# Side-chain recognition between a minibinder and a Roadblock/LAMTOR2 domain-containing protein

The target was a Roadblock/LAMTOR2 domain-containing protein.

Target sequence: MEKLPNIKRLTEILKNYFKEFDGILGVAICDREGFIIASEFKEGNDNESDSVIGAISAILDNYIDRIKSEFGSQGNFFNITSTGDRKFAFCSHGPQSILTTVADQSISDISLKVYSEHIAGKVELILEGNEEVSPKIPEIIKALAPL

Starting binder sequence: MSLEELENIAMYYLLKANRIQHELRKKYGVTPEGIEEVMEANKKFIKARKEGVAEKELRKIVESLLKLDKKLVKENGELLEKYEKQ

Computed backbone of the complex, before any changes:
Amino acid sequence: MEKLPNIKRLTEILKNYFKEFDGILGVAICDREGFIIASEFKEGNDNESDSVIGAISAILDNYIDRIKSEFGSQGNFFNITSTGDRKFAFCSHGPQSILTTVADQSISDISLKVYSEHIAGKVELILEGNEEVSPKIPEIIKALAPL
Amino acid sequence: MSLEELENIAMYYLLKANRIQHELRKKYGVTPEGIEEVMEANKKFIKARKEGVAEKELRKIVESLLKLDKKLVKENGELLEKYEKQ
């Protein structure tokens, strides 16, 4: 049997991410087609929000792929879209998935980048079937965010 | 087999189906075979996860995804041959 993605571990990582940072309103993992793999939203809010986030993430991924193609660029991406009251951070840190974080304006862009890249990297390892990935956020990552 | 294991199997094959379609679109710029069936499988699995399902229903979803996987692998192999000859 091939190495399987552990959905329970993905959920644990998202819950820990949510618990560690007060300004996070929601978080979702989707694949490159926009299919939601896992999500957590504050107070069990709108179940339909994750499908909209998935669709937007897939559109953004295609847009960024177009940019990469035109300029010969490669690699992961990080994008923040800020509205008047919220930030939407989209992070690719591997080939299979996009992590989207919905946050209020209290969380800095740098904090969102540091957290997003760490969590998105773990997600990619879990999707590859890695069974050793810890769902805990390391203290050094939490220390870097306030800076 | 536990519900957790069945969910992981279903997720594996659904993500594989999505990857096959994504890669073919990206590599050759074409719509791969079976896109509507993959979309329907995504919807069924999402609904099952949100509502909770018995093992019997989840096994049916897994069996359906296994059949879809065989079809997608065959059809997209044929599609790749077709476009490489143009």

Every structure and binding effect described here was predicted by computation, not measured.

## 1. Glu4Trp and Arg49Tyr

As a variant of the starting design, which served as the first reference, Glu4Trp with Arg49Tyr was predicted to be a much weaker binder. Glu4, on the binder's first helix, had rested against target Lys8, while Arg49, on the second, had hydrogen-bonded to the backbone of target Ile37. Both flexible, charged side chains became rigid aromatics. No reliable complex emerged to show which change mattered.

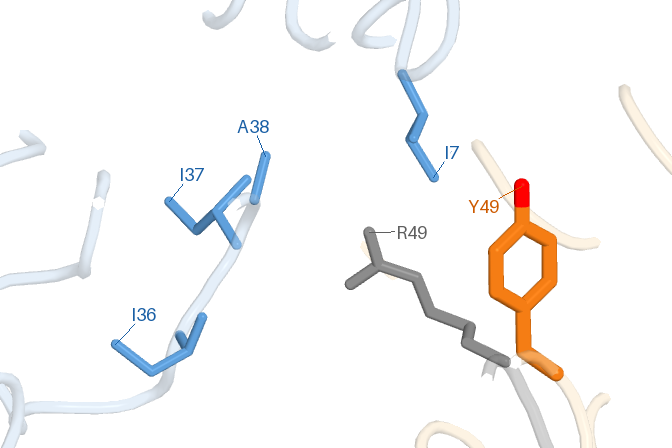
Arg49Tyr is overlaid on the reference pose near target Ile7, Ile36 and Ile37, with the old side chain gray, the new one orange and target residues blue. In every panel, a dashed line is a polar contact in that particular model; the discussion ignores those that don't recur across predictions.

## 2. Asn8Val and Lys26Trp

Asn8Val and Lys26Trp, when placed in the reference, shifted predicted binding very unfavorably. On the first helix, Asn8 had touched target Leu4 and hydrogen-bonded to the backbone of target Ile7, and Lys26 had formed a salt bridge with target Asp65. Neither replacement could reproduce those polar interactions, a plausible explanation, although the candidate's placement was too uncertain to confirm it.

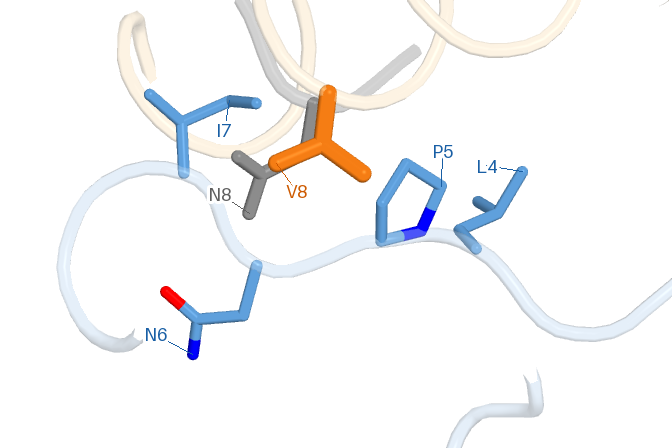
Asn8Val is shown beside target Leu4, Pro5, Asn6 and Ile7.

## 3. Asn42Met

In the Asn42Met variant, predicted recognition of the target was improved over the reference. Both side chains at this second-helix position packed against Phe35 in a target loop, and methionine's nonpolar sulfur and carbons may have suited the ring in this setting. Elsewhere, binder Glu7 reached target Ile7 and binder Lys26 hydrogen-bonded to target Asn62, while binder Asn18 lost its packing against target Asp31. This candidate became the reference.

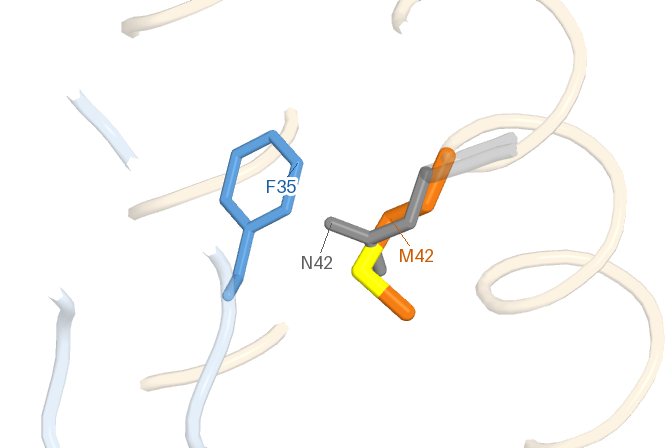
Asn42Met is shown beside target Phe35.

## 4. Tyr12Gln, Leu15Ile and Lys26Arg

With Tyr12Gln, Leu15Ile and Lys26Arg, the modelled affinity sank far below that of the reference. Binder Tyr12 had hydrogen-bonded to target Glu2 and covered target Leu4 and Pro5. Binder Leu15 had met target Asp31, Phe35 and Ile37, and Lys26 had engaged target Asn62 and Asp65. Losing the aromatic ring may have been costly, as may isoleucine's branching close to the helix backbone, but no dependable pose was available to distinguish the effects.

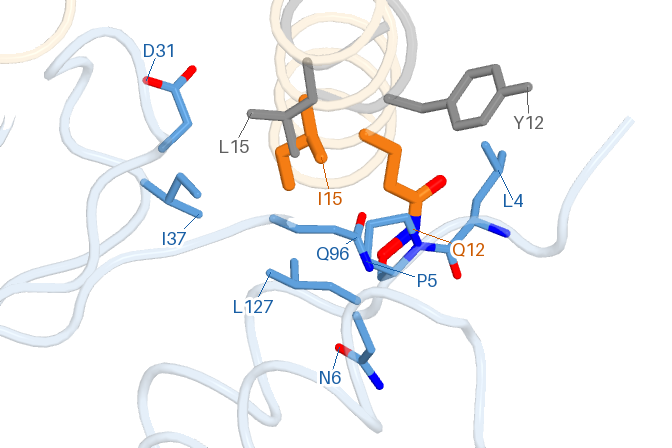
Tyr12Gln and Leu15Ile are shown near target Leu4, Pro5, Asp31 and Ile37.

## 5. Leu14Phe, Asn18Gln and Ile46Arg

Once Leu14Phe, Asn18Gln and Ile46Arg were introduced, the reference was outperformed as a predicted binder. On the first helix, Phe14 replaced an aliphatic contact with target Phe35 by an aromatic one. The longer Gln18 kept the hydrogen bond to target Asp31 and also packed against it.

On the second helix, Arg46 preserved isoleucine's contact with target Phe35 while adding hydrogen bonds to the backbone of target Ile36 and Ile37, as binder Arg49 lost its bond to the latter. Arginine's long stem and polar tip seemed suited to a ring lying beside accessible backbone, though no mutation could be credited alone. All three were carried forward.

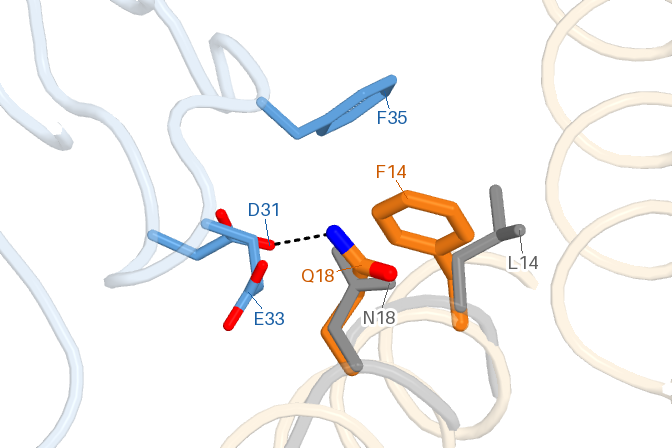
Asn18Gln and Leu14Phe are shown with target Asp31, Glu33 and Phe35.

## 6. Leu15Lys and Arg25Leu

As a variant of the reference, Leu15Lys with Arg25Leu was expected to bind much more weakly. Binder Leu15 had lain against target Asp31 and Ile37, and binder Arg25 had paired with target Glu33. The mutations put a charge into a partly nonpolar site and removed one from a salt bridge. Either could have been damaging, and the complex could not be modelled with confidence.

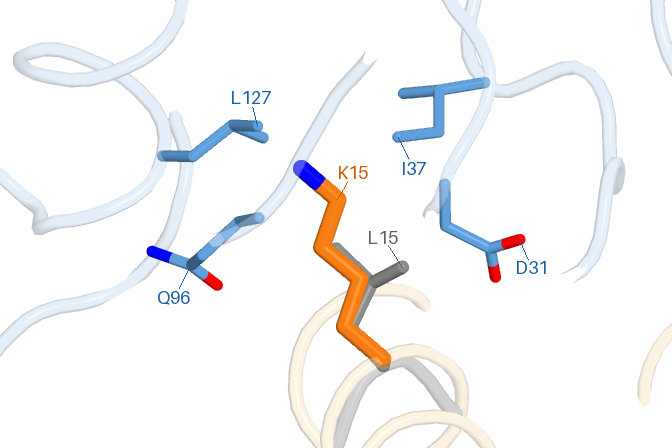
Leu15Lys is overlaid on the reference pose among target Asp31, Ile37, Gln96 and Leu127.

## 7. Val38Gln

Val38Gln, when placed in the reference, shifted computed binding unfavorably. Valine at this second-helix position had made no persistent target contact, whereas glutamine reached target Phe35. The binder also moved, bringing its Leu15 onto target Pro5 and Leu127. Meanwhile binder Met11 left target Phe35, binder Glu7 left target Ile7, and the salt bridge from binder Glu4 to target Lys8 broke. With these neighboring side chains, the new contacts apparently did not repay the losses.

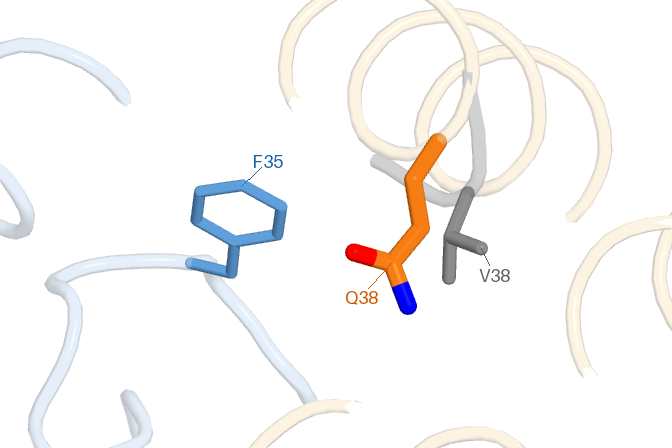
Val38Gln is shown at target Phe35, with the old binder overlaid on the new pose.

## 8. His22Arg, Pro32Val, Phe45Tyr and Glu55Lys

In the variant combining His22Arg, Pro32Val, Phe45Tyr and Glu55Lys, predicted recognition was far poorer than in the reference. Binder His22 had packed against target Arg32 and Glu33 and hydrogen-bonded to the latter. Arginine gave up the Glu33 interactions and formed salt bridges with target Asp61 and Asp65, but brought its positive charge close to target Arg32. Repulsion may have contributed. The other mutated positions had no lasting target contact before or after, although they could have affected the binder's fold.

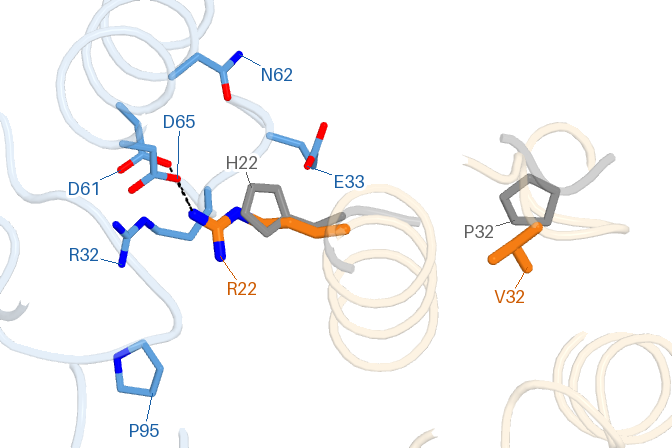
His22Arg and Pro32Val are shown with target Arg32, Glu33, Asp61 and Asp65.

## 9. Glu4Lys, Tyr13Arg and Arg25Lys

With Glu4Lys, Tyr13Arg and Arg25Lys, the expected affinity fell far below that of the reference, and no credible pose remained. The first mutation reversed the binder's charge opposite target Lys8, potentially turning a salt bridge into repulsion. Binder Tyr13 had only grazed target Met1. Lys25 retained the charge that had paired with target Glu33, but with shorter reach than arginine. The individual costs were unresolved.

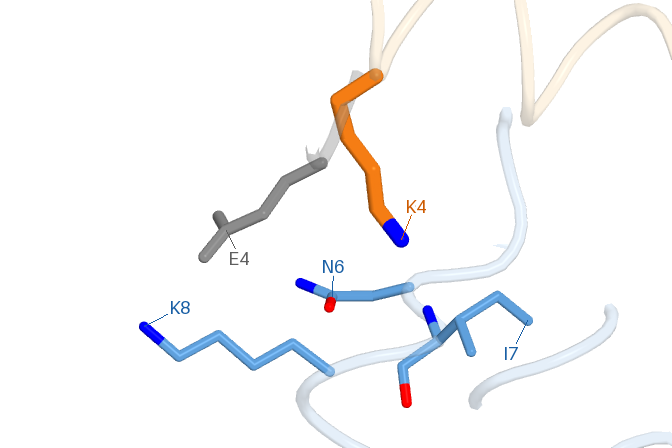
Glu4Lys is overlaid on the reference pose near target Asn6, Ile7 and Lys8.

## 10. Glu7Leu and Phe14Val

After Glu7Leu and Phe14Val were introduced, the reference remained by far the better predicted binder. Binder Leu7 still touched target Ile7, and binder Val14 still touched target Phe35, but the pose changed. Binder Arg46 gained a salt bridge to target Asp50, while binder Glu4, Met11 and Leu15 lost contacts with target Lys8, Phe35 and Asp31, respectively. Valine may have been too small to seat the helix as phenylalanine had, though its effect was not isolated.

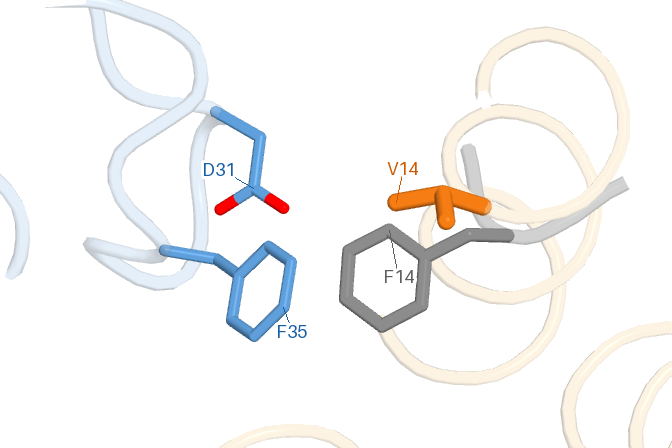
Phe14Val is shown beside target Asp31 and Phe35.

## 11. Met11Leu

As a variant of the reference, Met11Leu was a weaker binder in the prediction. Methionine had stretched from the first helix across target Pro5, Ile7, Phe35 and Ile37. The shorter, branched leucine kept all but Phe35. Binder Asn8 gained a backbone hydrogen bond to target Pro5, but the binder's Glu4 and Leu15 lost contacts with target Lys8 and Asp31. Methionine's reach appeared useful in this arrangement of the interface.

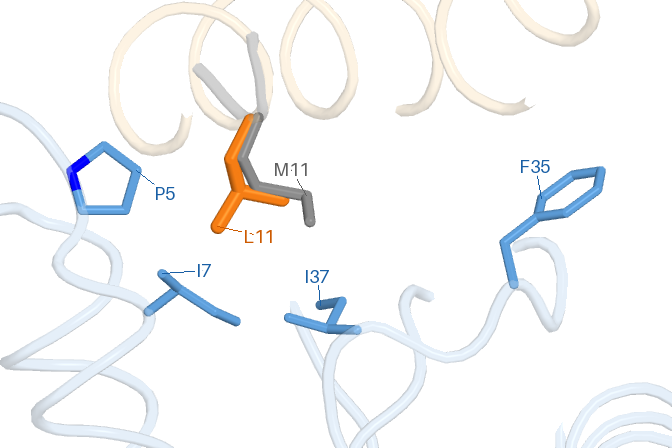
Met11Leu is shown among target Pro5, Ile7, Phe35 and Ile37.

## 12. Glu4Leu and Lys26Ala

Glu4Leu and Lys26Ala, when placed in the reference, shifted predicted binding sharply for the worse. They removed charges at opposite ends of the first helix, where Glu4 had paired with target Lys8 and Lys26 had only brushed target Asp65. Those contacts alone did not readily explain so large an effect, and the candidate gave no trustworthy structure.

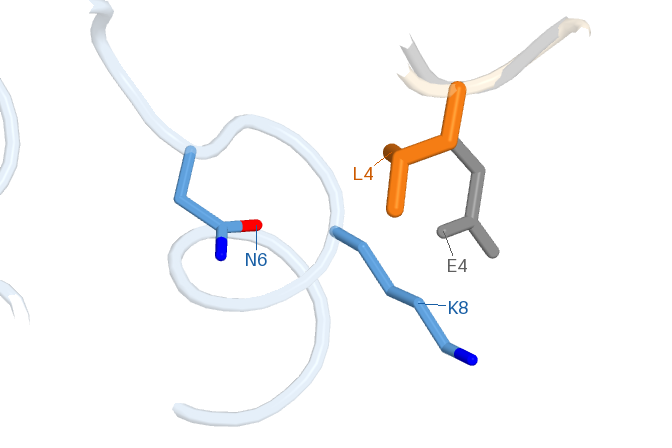
Glu4Leu is overlaid on the reference pose near target Asn6 and Lys8.

## 13. Ile9Arg

In the Ile9Arg variant, modelled recognition was about equal to that of the reference. Arginine preserved this first-helix position's packing against target Leu4 and added a salt bridge to target Glu2, while binder Gln21 lost contact with target Glu33. An ion pair at a flexible chain end may offer little net gain because it competes with water. The mutation was not retained.

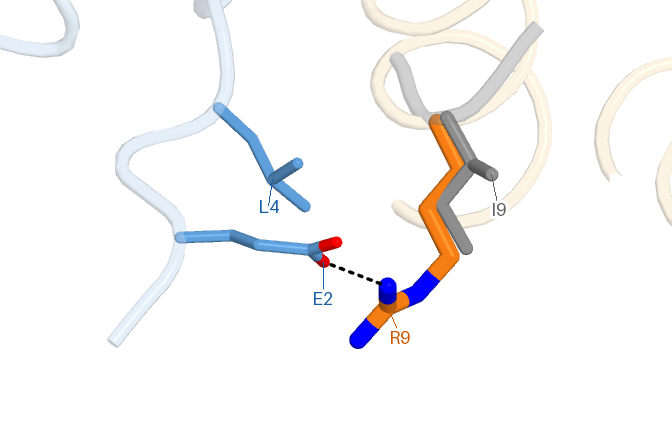
Ile9Arg is shown with target Glu2 and Leu4.

## 14. Val38Gln, Met39Arg and Met42Asn

With Val38Gln, Met39Arg and Met42Asn, the computed affinity stayed roughly level with the reference. All three new side chains on the second helix packed against target Phe35, which Val38 had not steadily touched, Met39 had contacted and Met42 had by then only skimmed. Binder Leu15 traded target Asp31 and Ile37 for Pro5 and Leu127, and binder Met11 lost target Phe35. Together, the mutations at 39 and 42 apparently offset the cost of Val38Gln, but the reference was unchanged.

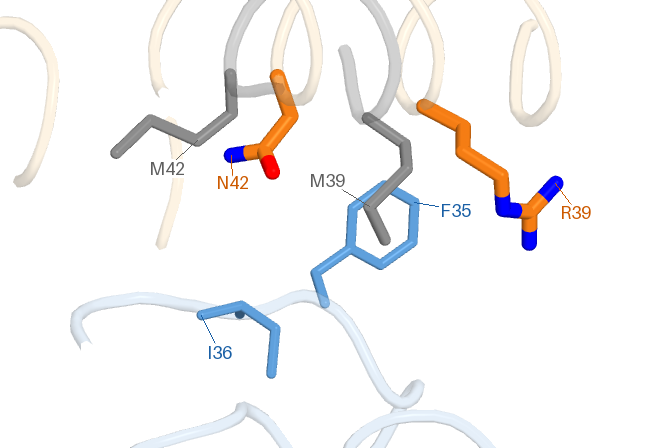
Met39Arg and Met42Asn are shown near target Phe35 and Ile36, with the old binder overlaid on the new pose.

## 15. Met11Leu, Val38Gln, Met39Arg and Met42Asn

When Met11Leu, Val38Gln, Met39Arg and Met42Asn were combined, the reference was surpassed in predicted binding. Binder Gln38, Arg39 and Asn42 again met target Phe35, now joined by Gln18, and binder Leu15 again lay on target Pro5 and Leu127. Binder Leu11 touched only target Pro5 and Ile7, giving up methionine's contacts with Phe35 and Ile37.

This candidate differed from the preceding one only by Met11Leu, so a mutation that had been unfavorable alone helped here. With the second helix covering target Phe35, methionine's reach was perhaps unnecessary and compact leucine fitted better. All four mutations entered the reference.

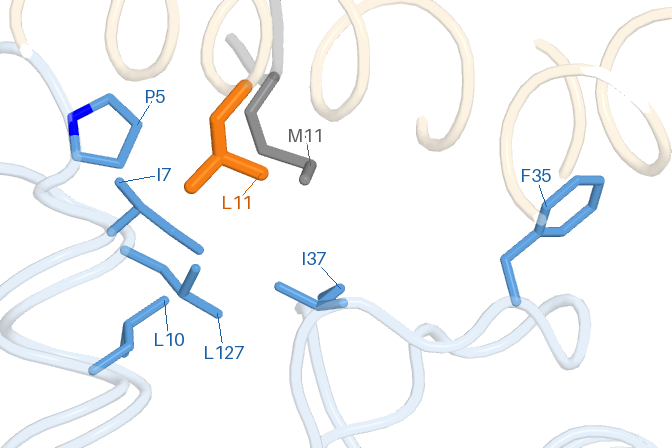
Met11Leu is shown near target Pro5, Ile7, Phe35 and Ile37.

## 16. Glu23Lys and Leu65Tyr

As a variant of the reference, Glu23Lys with Leu65Tyr was predicted to be a stronger binder. Neither position, on the first and third helices respectively, held a steady target contact before or after. Elsewhere, binder Ile35 reached target Phe35, binder Phe45 reached target Ile7, and binder Asn42 hydrogen-bonded to the backbone of target Ile36. Binder Glu7 and Arg46 lost contacts with target Ile7 and Ser51, respectively. The effect was presumably indirect, through helix packing or overall charge. Both mutations were kept.

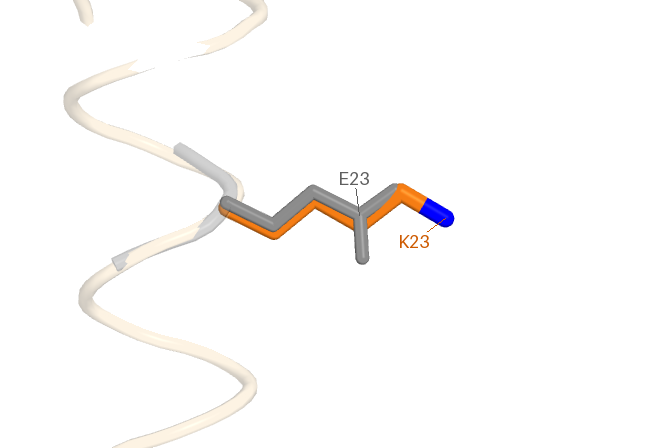
Glu23Lys is shown with no target residue close enough to be drawn.

## 17. Leu15Met, Gln18Arg and His22Arg

Leu15Met, Gln18Arg and His22Arg, when placed in the reference, shifted expected binding unfavorably. Binder Met15 moved from leucine's site on target Pro5 and Leu127 to Ile37 and Gln96. Binder Arg18 exchanged glutamine's hydrogen bond to target Asp31 for salt bridges with Asp31 and Glu33. Binder Arg22 again paired with target Asp61 and Asp65, but lost histidine's hydrogen bond to Glu33 and approached the like-charged target Arg32. The new ion pairs seemingly did not compensate for that repulsion and the altered packing.

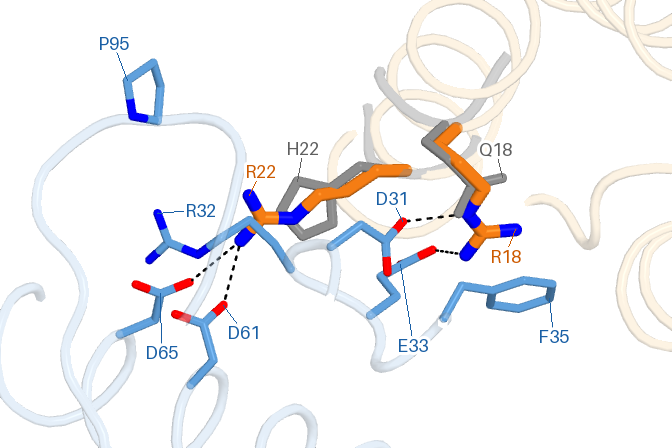
His22Arg and Gln18Arg are shown with target Asp31, Arg32, Glu33, Asp61 and Asp65.

## What the predictions favored

Candidate 16 was the best design, with a confidently modelled interface and far better predicted binding than the start. It carried Met11Leu, Leu14Phe, Asn18Gln, Glu23Lys, Val38Gln, Met39Arg, Ile46Arg and Leu65Tyr, with position 42 restored to asparagine.

Final binder sequence: MSLEELENIALYYFLKAQRIQHKLRKKYGVTPEGIEEQREANKKFRKARKEGVAEKELRKIVESYLKLDKKLVKENGELLEKYEKQ

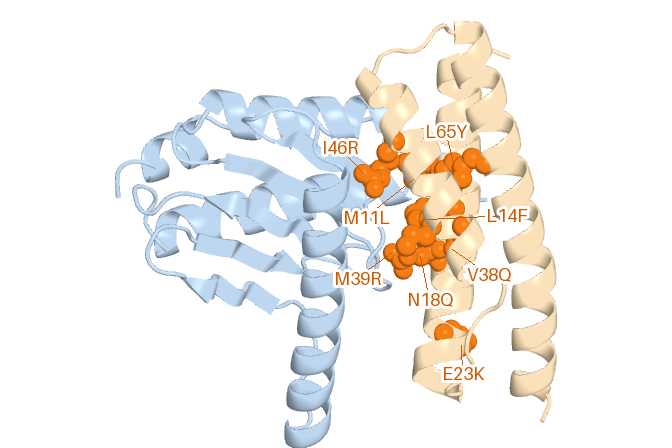
The final complex is shown with the target pale blue, the binder pale orange and side chains that differ from the start as orange spheres.

The predictions favored enclosing target Phe35 with the binder's aromatic Phe14, aliphatic Ile35 and the stems of polar Gln18, Gln38, Arg39 and Asn42. Polar tips found partners nearby: binder Arg39 bonded to the backbone of target Gly34, Asn42 and Arg46 to that of target Ile36, and Arg46 also paired with target Asp50.

The target's N-terminal stretch, from Leu4 to Ile7, was matched by leucines at binder positions 11 and 15, aromatic rings at 12 and 45, and a backbone-bonding asparagine at 8. Leucine at 11 was preferred only alongside the remodelled second helix. The target's charged patch was met by neutral hydrogen bonders, binder Gln18 and His22, at Asp31 and Glu33, and by positive binder Arg25 and Lys26 at Glu33 and Asp65.

The predictions discouraged arginine at binder position 22, beside target Arg32, and every candidate that replaced binder Glu4, Leu15, Arg25 or Lys26 fared worse, although these changes always came with others. Added salt bridges did not by themselves raise predicted affinity, and the value of a side chain depended on how its neighbors positioned the helices.